# Reshaping a minibinder against a PIN domain protein

A methionine juts from a helix of the target, a PIN domain-containing protein from Actinomycetota, and the starting binder cups it with small and medium-sized nonpolar side chains. That binder has 63 residues and three helices. All structures and binding outcomes here come from computer prediction, not experiment.

Target sequence: MITTAIDSNILIDILFNDQEFAADSAAALTSSSMQGAVVICSVVIAEVAGYFPQAEAAQKFFSGIDAGITALDTKGAISAGQIWRHRSQKDRTRILPDYIVAAHAVEFADRLLTRDAGFTRMNVPGLVVVSPESLLA

Starting binder sequence: MSIREIWRKARDEVKEALKKGDFEKAEKIAKEAIKELEKVAGKPLSERKVEFFVLVLLLLGSN

Predicted starting complex, target first:
Amino acid sequence: MITTAIDSNILIDILFNDQEFAADSAAALTSSSMQGAVVICSVVIAEVAGYFPQAEAAQKFFSGIDAGITALDTKGAISAGQIWRHRSQKDRTRILPDYIVAAHAVEFADRLLTRDAGFTRMNVPGLVVVSPESLLA
Amino acid sequence: MSIREIWRKARDEVKEALKKGDFEKAEKIAKEAIKELEKVAGKPLSERKVEFFVLVLLLLGSN
Repeated sequence: MITTAIDSNILIDILFNDQEFAADSAAALTSSSMQGAVVICSVVIAEVAGYFPQAEAAQKFFSGIDAGITALDTKGAISAGQIWRHRSQKDRTRILPDYIVAAHAVEFADRLLTRDAGFTRMNVPGLVVVSPESLLA
Repeated sequence: MSIREIWRKARDEVKEALKKGDFEKAEKIAKEAIKELEKVAGKPLSERKVEFFVLVLLLLGSN
């Protein structure tokens, strides 16, 4: 069984029926659900929930995914902040929430499913990144 | 058939049914696609997850 953390762009692709990515993102989420547990960081939940007109609708959406483990603990949050502080010059535009998402995935999952290839370059120790393309190949 | 191919085929078939206003057919196609996904995986999905992915297929097939 493989536990997969889900990044915002996968869920946003589905919600907005993205012409290019929605079907593959939905397929990748399905495949992840079949391979094991799915976890979603509270940062991702907050970002995605902002697209719903009411909290009840967002709650139903996330309940349907049956995602576990949403919160990063204090130790993981401090680690994310330290990695972010020491990020390389190439990553200077990377925002702290991305490091929180990565740290959550390292602690609570086996991999992070995202279309953002830049997660690979963030130098987060232990982070395994998969894309819909690589997961579905 | 791969998971990706099952999803893309199901989305296209759901879209055609929804264009004709045939919601019952669209839902049937979506449910059959999820059953096909379960066969490929060799494991059943929970009822909650089946319901979720049926709704996702219906969303993807709509305008």

The methionine is target Met34, met by the binder's second helix and the loop after it. The binder's first helix runs past target Asp24, Ala27 and Thr30, while its third lies over a hydrophobic patch that includes target Ile14, Leu29, Phe61 and Ile65. Each variant changes the binder and is compared with the template, the best design up to that point.

## 1. Ala41 to Glu and Lys43 to Arg

For Ala41 to Glu with Lys43 to Arg, the predicted verdict is a gain. At the end of the second helix, Ala41 touches only target Met34; glutamate keeps that contact and hydrogen bonds to target Ser31. In the loop, Lys43 merely grazes the methionine, whereas arginine lies against target Met1 and Met34 and bonds to the backbone of target Gln35. These long side chains seem to offer both a nonpolar stem and a polar tip, though their contributions cannot be separated. The pair enters the template.

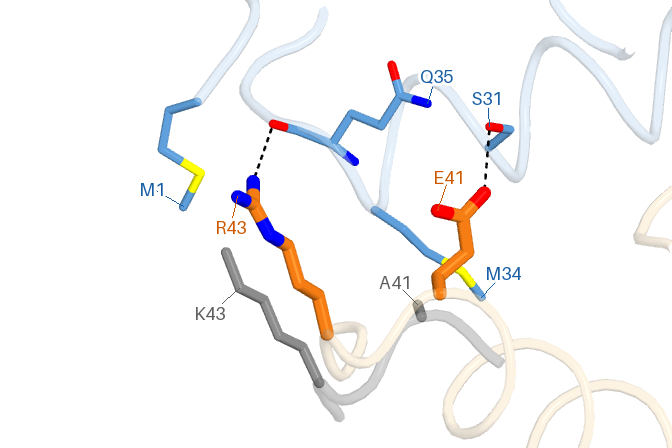
Ala41 to Glu and Lys43 to Arg beside target Met1, Ser31, Met34 and Gln35, with old side chains gray, new ones orange and target residues blue. These views use one predicted model apiece and draw its polar contacts as dashes; the description keeps to bonds found in a majority of the models.

## 2. Arg48 to Asn

With Arg48 to Asn in place, predicted binding is weaker than for the template. From the third helix, arginine rests on target Gly64 and forms a salt bridge with target Asp66. The shorter, neutral asparagine trades these for a hydrogen bond to the backbone of target Ser63, apparently a poor exchange. Arg48 stays.

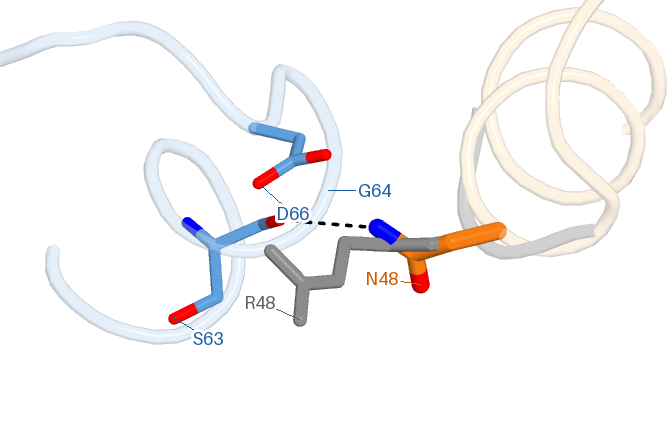
Arg48 to Asn near target Ser63, Gly64 and Asp66.

## 3. Arg11 to Lys

When Arg11 to Lys is introduced, the computed affinity falls. This first-helix arginine only brushes target Ala23, and lysine brushes target Asn17 and Ala23 with the same charge. Such faint contacts do not explain the loss. The template keeps arginine.

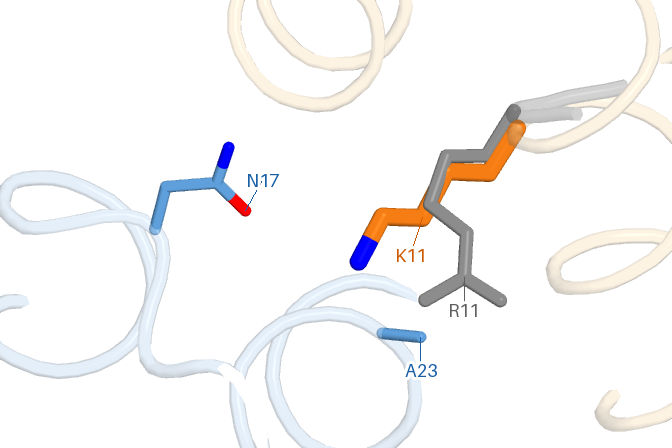
Arg11 to Lys near target Asn17 and Ala23.

## 4. Lys49 to Ile

Lys49 to Ile appears detrimental to predicted binding. Both side chains reach from the third helix to target Asp66, but isoleucine finds no new partner, and binder Arg48 loses contact with target Gly64. It may give up a favorable charge near the aspartate for nothing in return. The change is dropped.

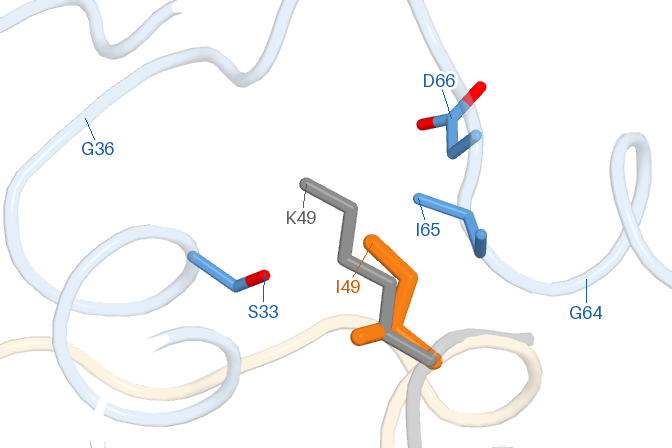
Lys49 to Ile near target Ser33, Gly64, Ile65 and Asp66.

## 5. Trp7 to Arg, Phe53 to Ser, Leu59 to Lys and Leu60 to Ile

With Trp7 to Arg, Phe53 to Ser, Leu59 to Lys and Leu60 to Ile, the complex is predicted to be far looser, and the binder cannot be placed reliably. In the template, Trp7 covers target Ala26, Ala27 and Thr30, and Phe53 covers target Leu29, Thr30 and Ser33. Leu59 meets target Ile14, and Leu60 meets target Asn17 and Ala22. Making so much of this face polar probably undermines it, but no single change can be blamed. None is kept.

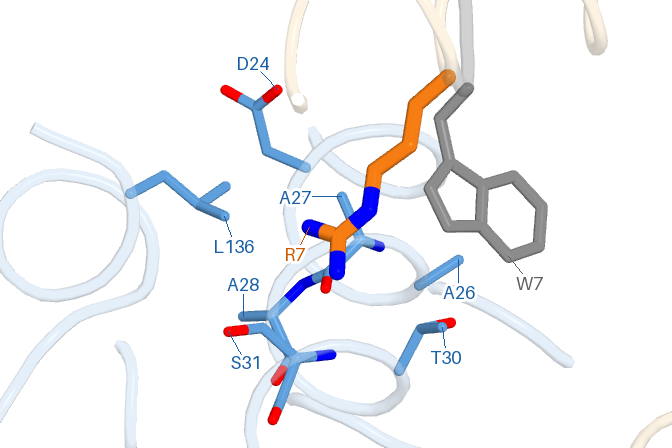
Trp7 to Arg, with the variant laid onto the template's pose, near target Ala26, Ala27 and Thr30.

## 6. Glu38 to Gln

Consider Glu38 to Gln: predicted affinity is essentially neither raised nor lowered. Either residue just skims target Met34 from the second helix, so the charge here seems to matter little. Binder Arg4 and Glu41 lose some packing, against target Asp24 and Ser31 respectively, at no evident cost. The template is unchanged.

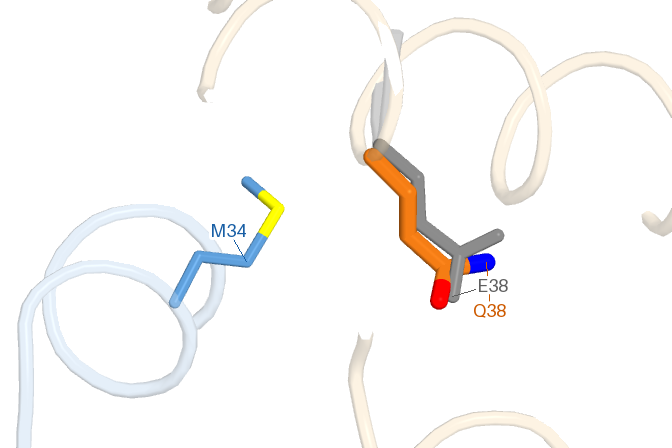
Glu38 to Gln beside target Met34.

## 7. Ile34 to Gln, Arg48 to Tyr, Phe53 to Trp and Leu59 to Ile

For Ile34 to Gln, Arg48 to Tyr, Phe53 to Trp and Leu59 to Ile, the computed verdict is a large loss, with no dependable binding geometry. Binder Ile34 is marginal to the interface, but tyrosine cannot supply Arg48's salt bridge to target Asp66. Tryptophan may crowd target Leu29 and Thr30, and position 59 changes shape beside target Ile14. Any of these could contribute, and all are discarded.

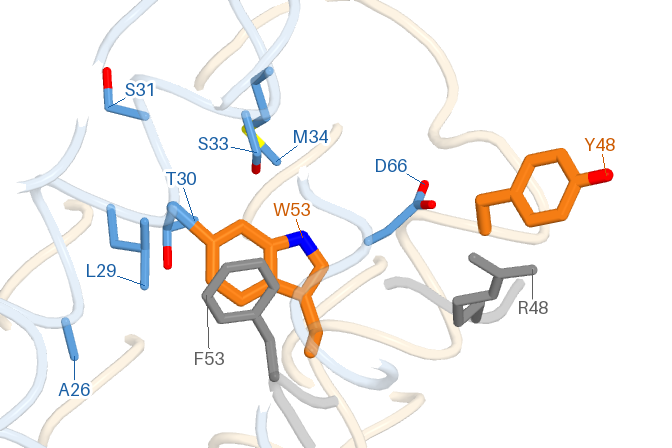
Phe53 to Trp and Arg48 to Tyr near target Leu29, Thr30, Ser33 and Asp66.

## 8. Leu45 to Glu

With Leu45 to Glu in place, binding is predicted to be far weaker, and no convincing complex emerges. The loop leucine nestles against target Ser33 and Met34. A carboxylate there would probably have to shed water without finding a compensating charge. Leucine remains.

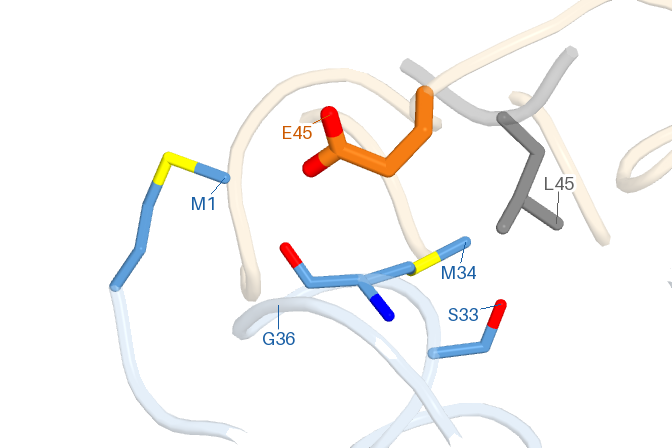
Leu45 to Glu near target Met1, Ser33 and Met34.

## 9. Trp7 to Ile

Once Trp7 to Ile is introduced, the modelled affinity rises. In the first helix, tryptophan spans target Ala26, Ala27 and Thr30 and hydrogen bonds to the threonine. Isoleucine gives up that bond and settles on target Ala23 and Ala27, while binder Leu59 gains a backbone hydrogen bond to target Asn17. A compact nonpolar group may seat the binder better on these alanines, even though a little packing is lost elsewhere. Ile7 joins the template.

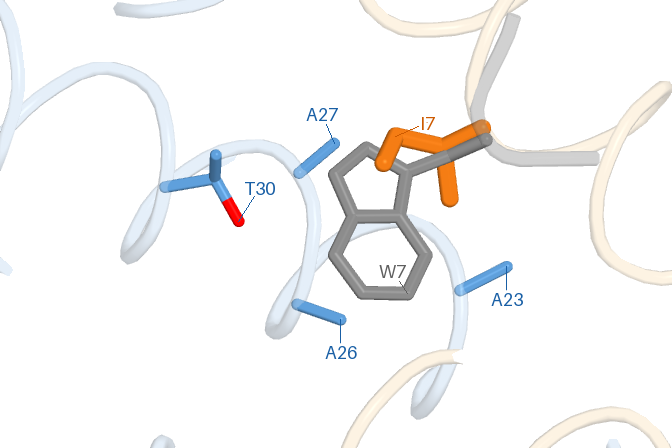
Trp7 to Ile near target Ala23, Ala26, Ala27 and Thr30.

## 10. Lys49 to Leu

Lys49 to Leu appears beneficial to predicted binding. Leucine keeps lysine's contact with target Asp66 and adds one with target Ile65. Isoleucine, tried on an earlier template, missed that residue, so shape seems to matter as well as hydrophobicity: leucine branches farther from the backbone and also suits a helix better. Leu49 is carried forward.

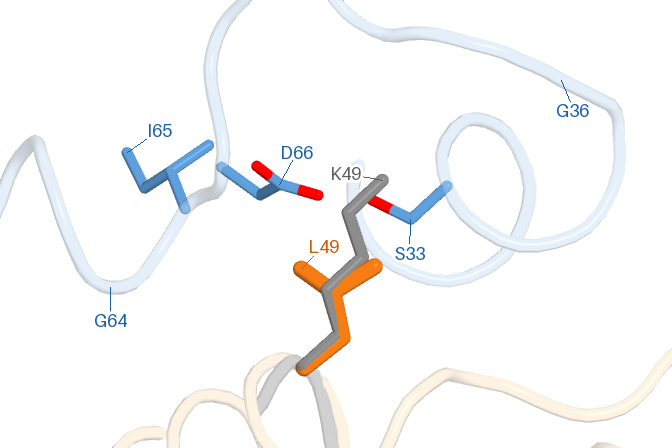
Lys49 to Leu near target Ser33, Gly64, Ile65 and Asp66.

## 11. Leu55 to Trp

The complex bearing Leu55 to Trp is predicted to be tighter than the template's. This third-helix leucine has no lasting contact with the target, whereas tryptophan reaches target Phe61. The larger ring probably extends the buried surface by pairing with another aromatic side chain. Trp55 is adopted.

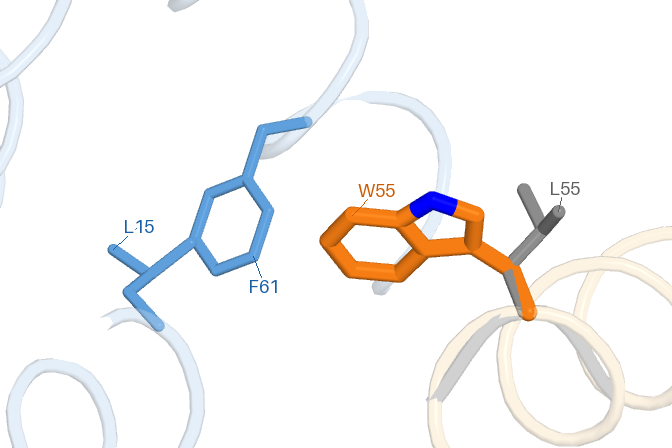
Leu55 to Trp near target Leu15 and Phe61.

## 12. Arg11 to Glu, Leu49 to Ile, Leu59 to Gln and Leu60 to Asp

Consider Arg11 to Glu, Leu49 to Ile, Leu59 to Gln and Leu60 to Asp. Predicted affinity is greatly lowered, and the binder's position becomes uncertain. Polar groups replace the leucines that touch target Ile14, Leu15 and Ala22, the leucine at target Ile65 is reshaped, and position 11 reverses charge. The new acids may also be unwelcome near target Asp24. The causes are entangled, and the template stands.

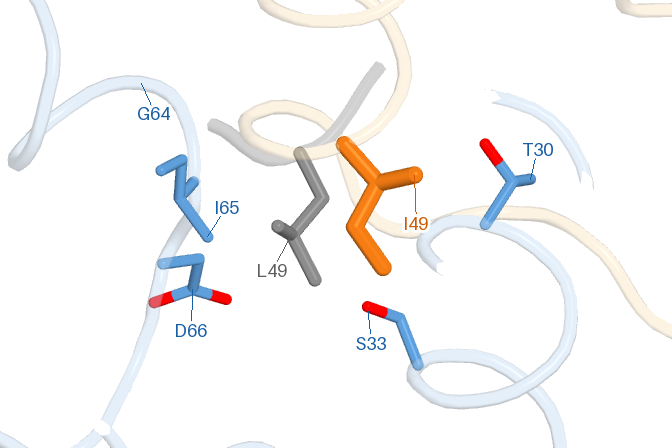
Leu49 to Ile near target Gly64, Ile65 and Asp66.

## 13. Phe52 to Val

For Phe52 to Val, the predicted verdict is a heavy loss, with no trustworthy placement on the target. The phenylalanine ring extends from the third helix over target Phe61, Gly64 and Ile65. Valine is also nonpolar but much shorter, and probably leaves a gap in this patch. Phe52 stays.

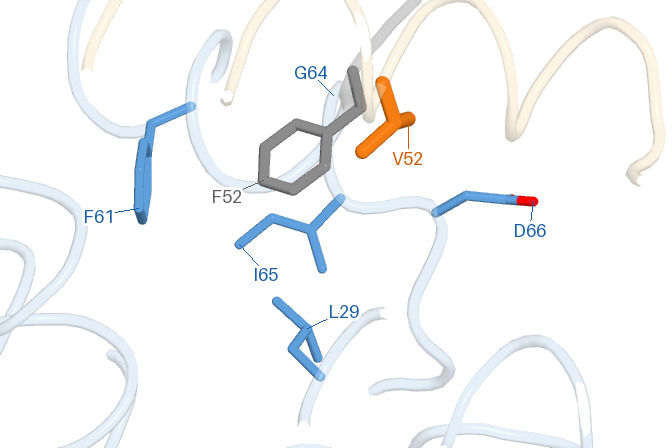
Phe52 to Val near target Leu29, Phe61, Gly64 and Ile65.

## 14. Ile3 to Arg, Arg8 to Tyr, Ala30 to Gly and Pro44 to Lys

With Ile3 to Arg, Arg8 to Tyr, Ala30 to Gly and Pro44 to Lys in place, predicted binding is stronger. Ile3 touches target Ala27 and Leu136; arginine keeps the latter and hydrogen bonds to target Ser31 and the backbone of target Leu135, Leu136 and Ala137. Exposed carbonyls at a helix end are natural partners for its positive tip.

Tyr8 replaces a salt bridge to target Asp24 with a hydrogen bond and leans on target Ala23. Binder positions 30 and 44 make no sustained contact before or after. Elsewhere, binder Glu41 gains a bond to target Gln35, and binder Leu60 reaches target Ala23 and Ala26. The credit belongs to the set, which becomes the template.

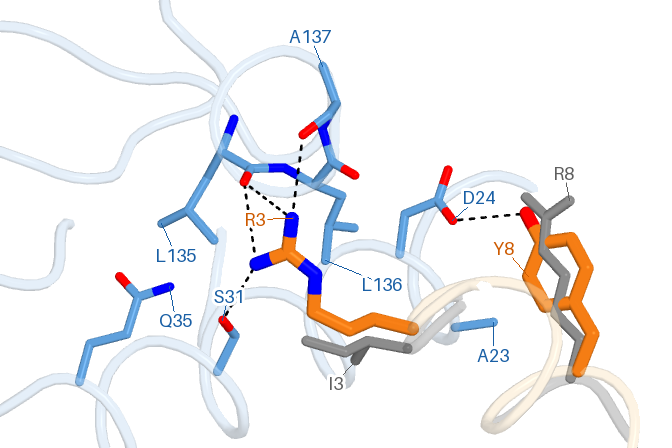
Ile3 to Arg and Arg8 to Tyr near target Ala23, Asp24, Ser31, Leu135, Leu136 and Ala137.

## 15. Tyr8 to Arg

With Tyr8 to Arg introduced, the computed affinity holds about steady. The salt bridge to target Asp24 returns, while this position loses target Ala23 and binder Leu60 loses target Ala23 and Ala26. The two arrangements seem comparable, suggesting that the previous gain came mainly from the other changes. The template retains tyrosine.

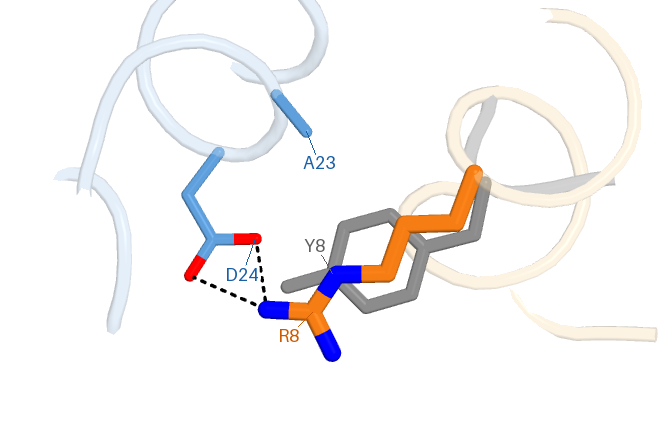
Tyr8 to Arg beside target Ala23 and Asp24.

## 16. Arg3 to Tyr, Arg48 to Phe, Phe53 to Glu and Leu60 to Phe

Together, Arg3 to Tyr, Arg48 to Phe, Phe53 to Glu and Leu60 to Phe appear severely detrimental to predicted binding, leaving no credible docked structure. Rings replace the arginines that engage the target's C-terminus and its Asp66. A charge replaces the ring on target Leu29, and extra bulk faces target Ala22, Ala23 and Ala26. Each is a plausible mismatch, but none is isolated. All are rejected.

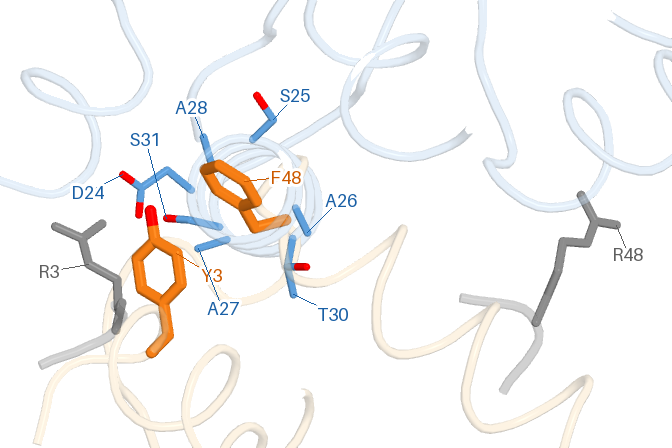
Arg3 to Tyr and Arg48 to Phe, with the variant laid onto the template's pose and target Asp24, Ala27, Thr30 and Ser31 among the residues drawn.

## 17. Arg43 to Tyr

The complex bearing Arg43 to Tyr is expected to be looser than the template's. Both loop residues lie against target Met1 and Met34, and the one contact lost is the packing of binder Arg4 against target Asp24. That also vanished harmlessly in variant 6, so the contacts leave this result unexplained. Arg43 stays.

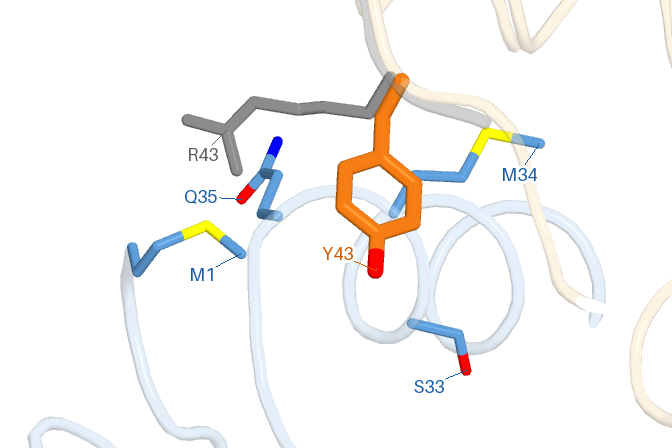
Arg43 to Tyr near target Met1, Ser33, Met34 and Gln35.

## 18. Arg3 to Ile, Glu41 to Ala, Leu49 to Lys and Trp55 to Leu

Consider Arg3 to Ile, Glu41 to Ala, Leu49 to Lys and Trp55 to Leu, all returns to starting residues. Modelled affinity is sharply lowered. Positions 3 and 41 lose their hydrogen bonds to target Ser31, Gln35 and the C-terminal backbone, while positions 49 and 55 let go of target Ile65 and Phe61. Packing also thins around target Ala23, Ser33 and Met34. These interactions evidently matter as a group, and the template is kept.

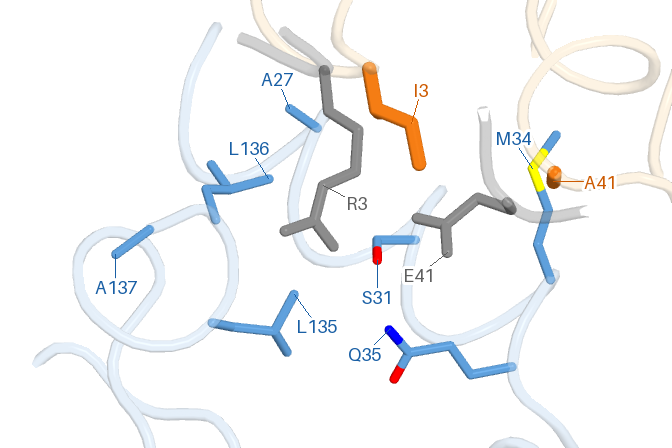
Arg3 to Ile and Glu41 to Ala near target Ser31, Met34, Gln35, Leu135, Leu136 and Ala137.

## 19. Leu37 to Asn, Glu38 to Ile, Arg43 to Gln and Leu49 to Lys

For Leu37 to Asn, Glu38 to Ile, Arg43 to Gln and Leu49 to Lys, the predicted verdict is a large loss. Asn37, Ile38 and Gln43 all touch target Met34, but position 37 is now polar, position 43 misses target Met1, and Lys49 misses target Ile65. Binder Arg48 also loses its salt bridge, and binder Glu41 its bond to target Gln35. Closer packing at position 38 apparently cannot offset the combined losses. Nothing is carried forward.

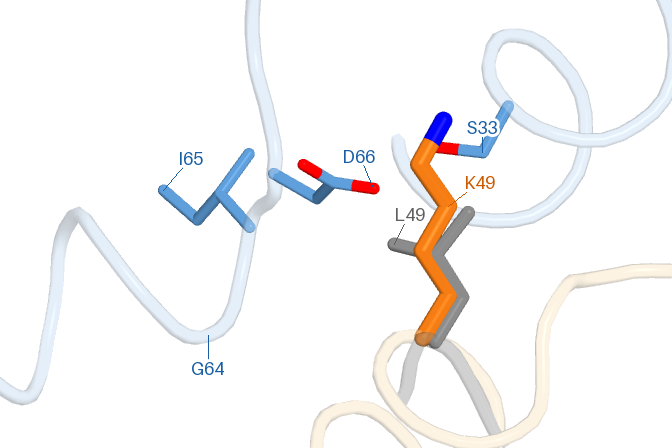
Leu49 to Lys near target Ser33, Gly64, Ile65 and Asp66.

## What the target asks of a binder

The best design is variant 14, which also carries the changes from variants 1, 9, 10 and 11. Its interface is modelled with confidence, and it is predicted to bind far more tightly than the start.

Final binder sequence: MSRREIIYKARDEVKEALKKGDFEKAEKIGKEAIKELEKVEGRKLSERLVEFFVWVLLLLGSN

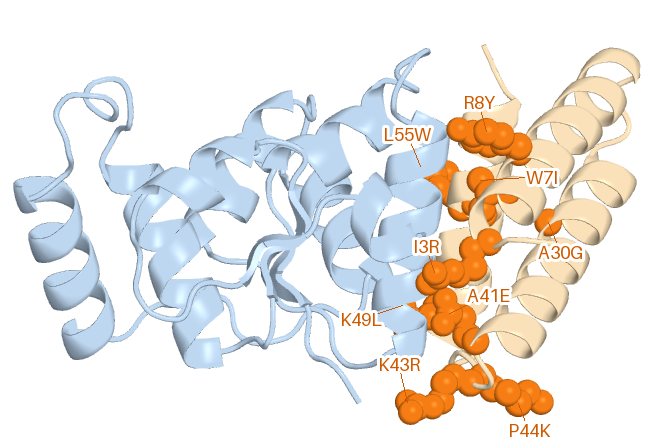
The whole final complex, with the target pale blue, the binder pale orange and side chains that differ from the start as orange spheres.

The predictions favor a well-fitted hydrophobic face on the binder's third helix. Phe52 and Trp55 supply rings for target Phe61, and Leu49 reaches target Ile65. Phe53, Val56, Leu59 and Leu60 continue that face, although they are untested singly. Around target Met34, the favored arrangement is nonpolar Leu45 and Leu37 flanked by the long side chains of Glu41 and Arg43. Against target Ala23 and Ala27, compact Ile7 fares better than tryptophan.

At the rim, the predictions favor polar groups with defined partners: Arg48 for target Asp66, tyrosine or arginine at position 8 for target Asp24, and probably Arg3 for the target's C-terminal backbone. They argue against an acid at binder position 45, a small side chain at 52, isoleucine at 49, asparagine at 48, tyrosine at 43 and lysine at 11, and against turning several of the binder's hydrophobic contacts polar at once.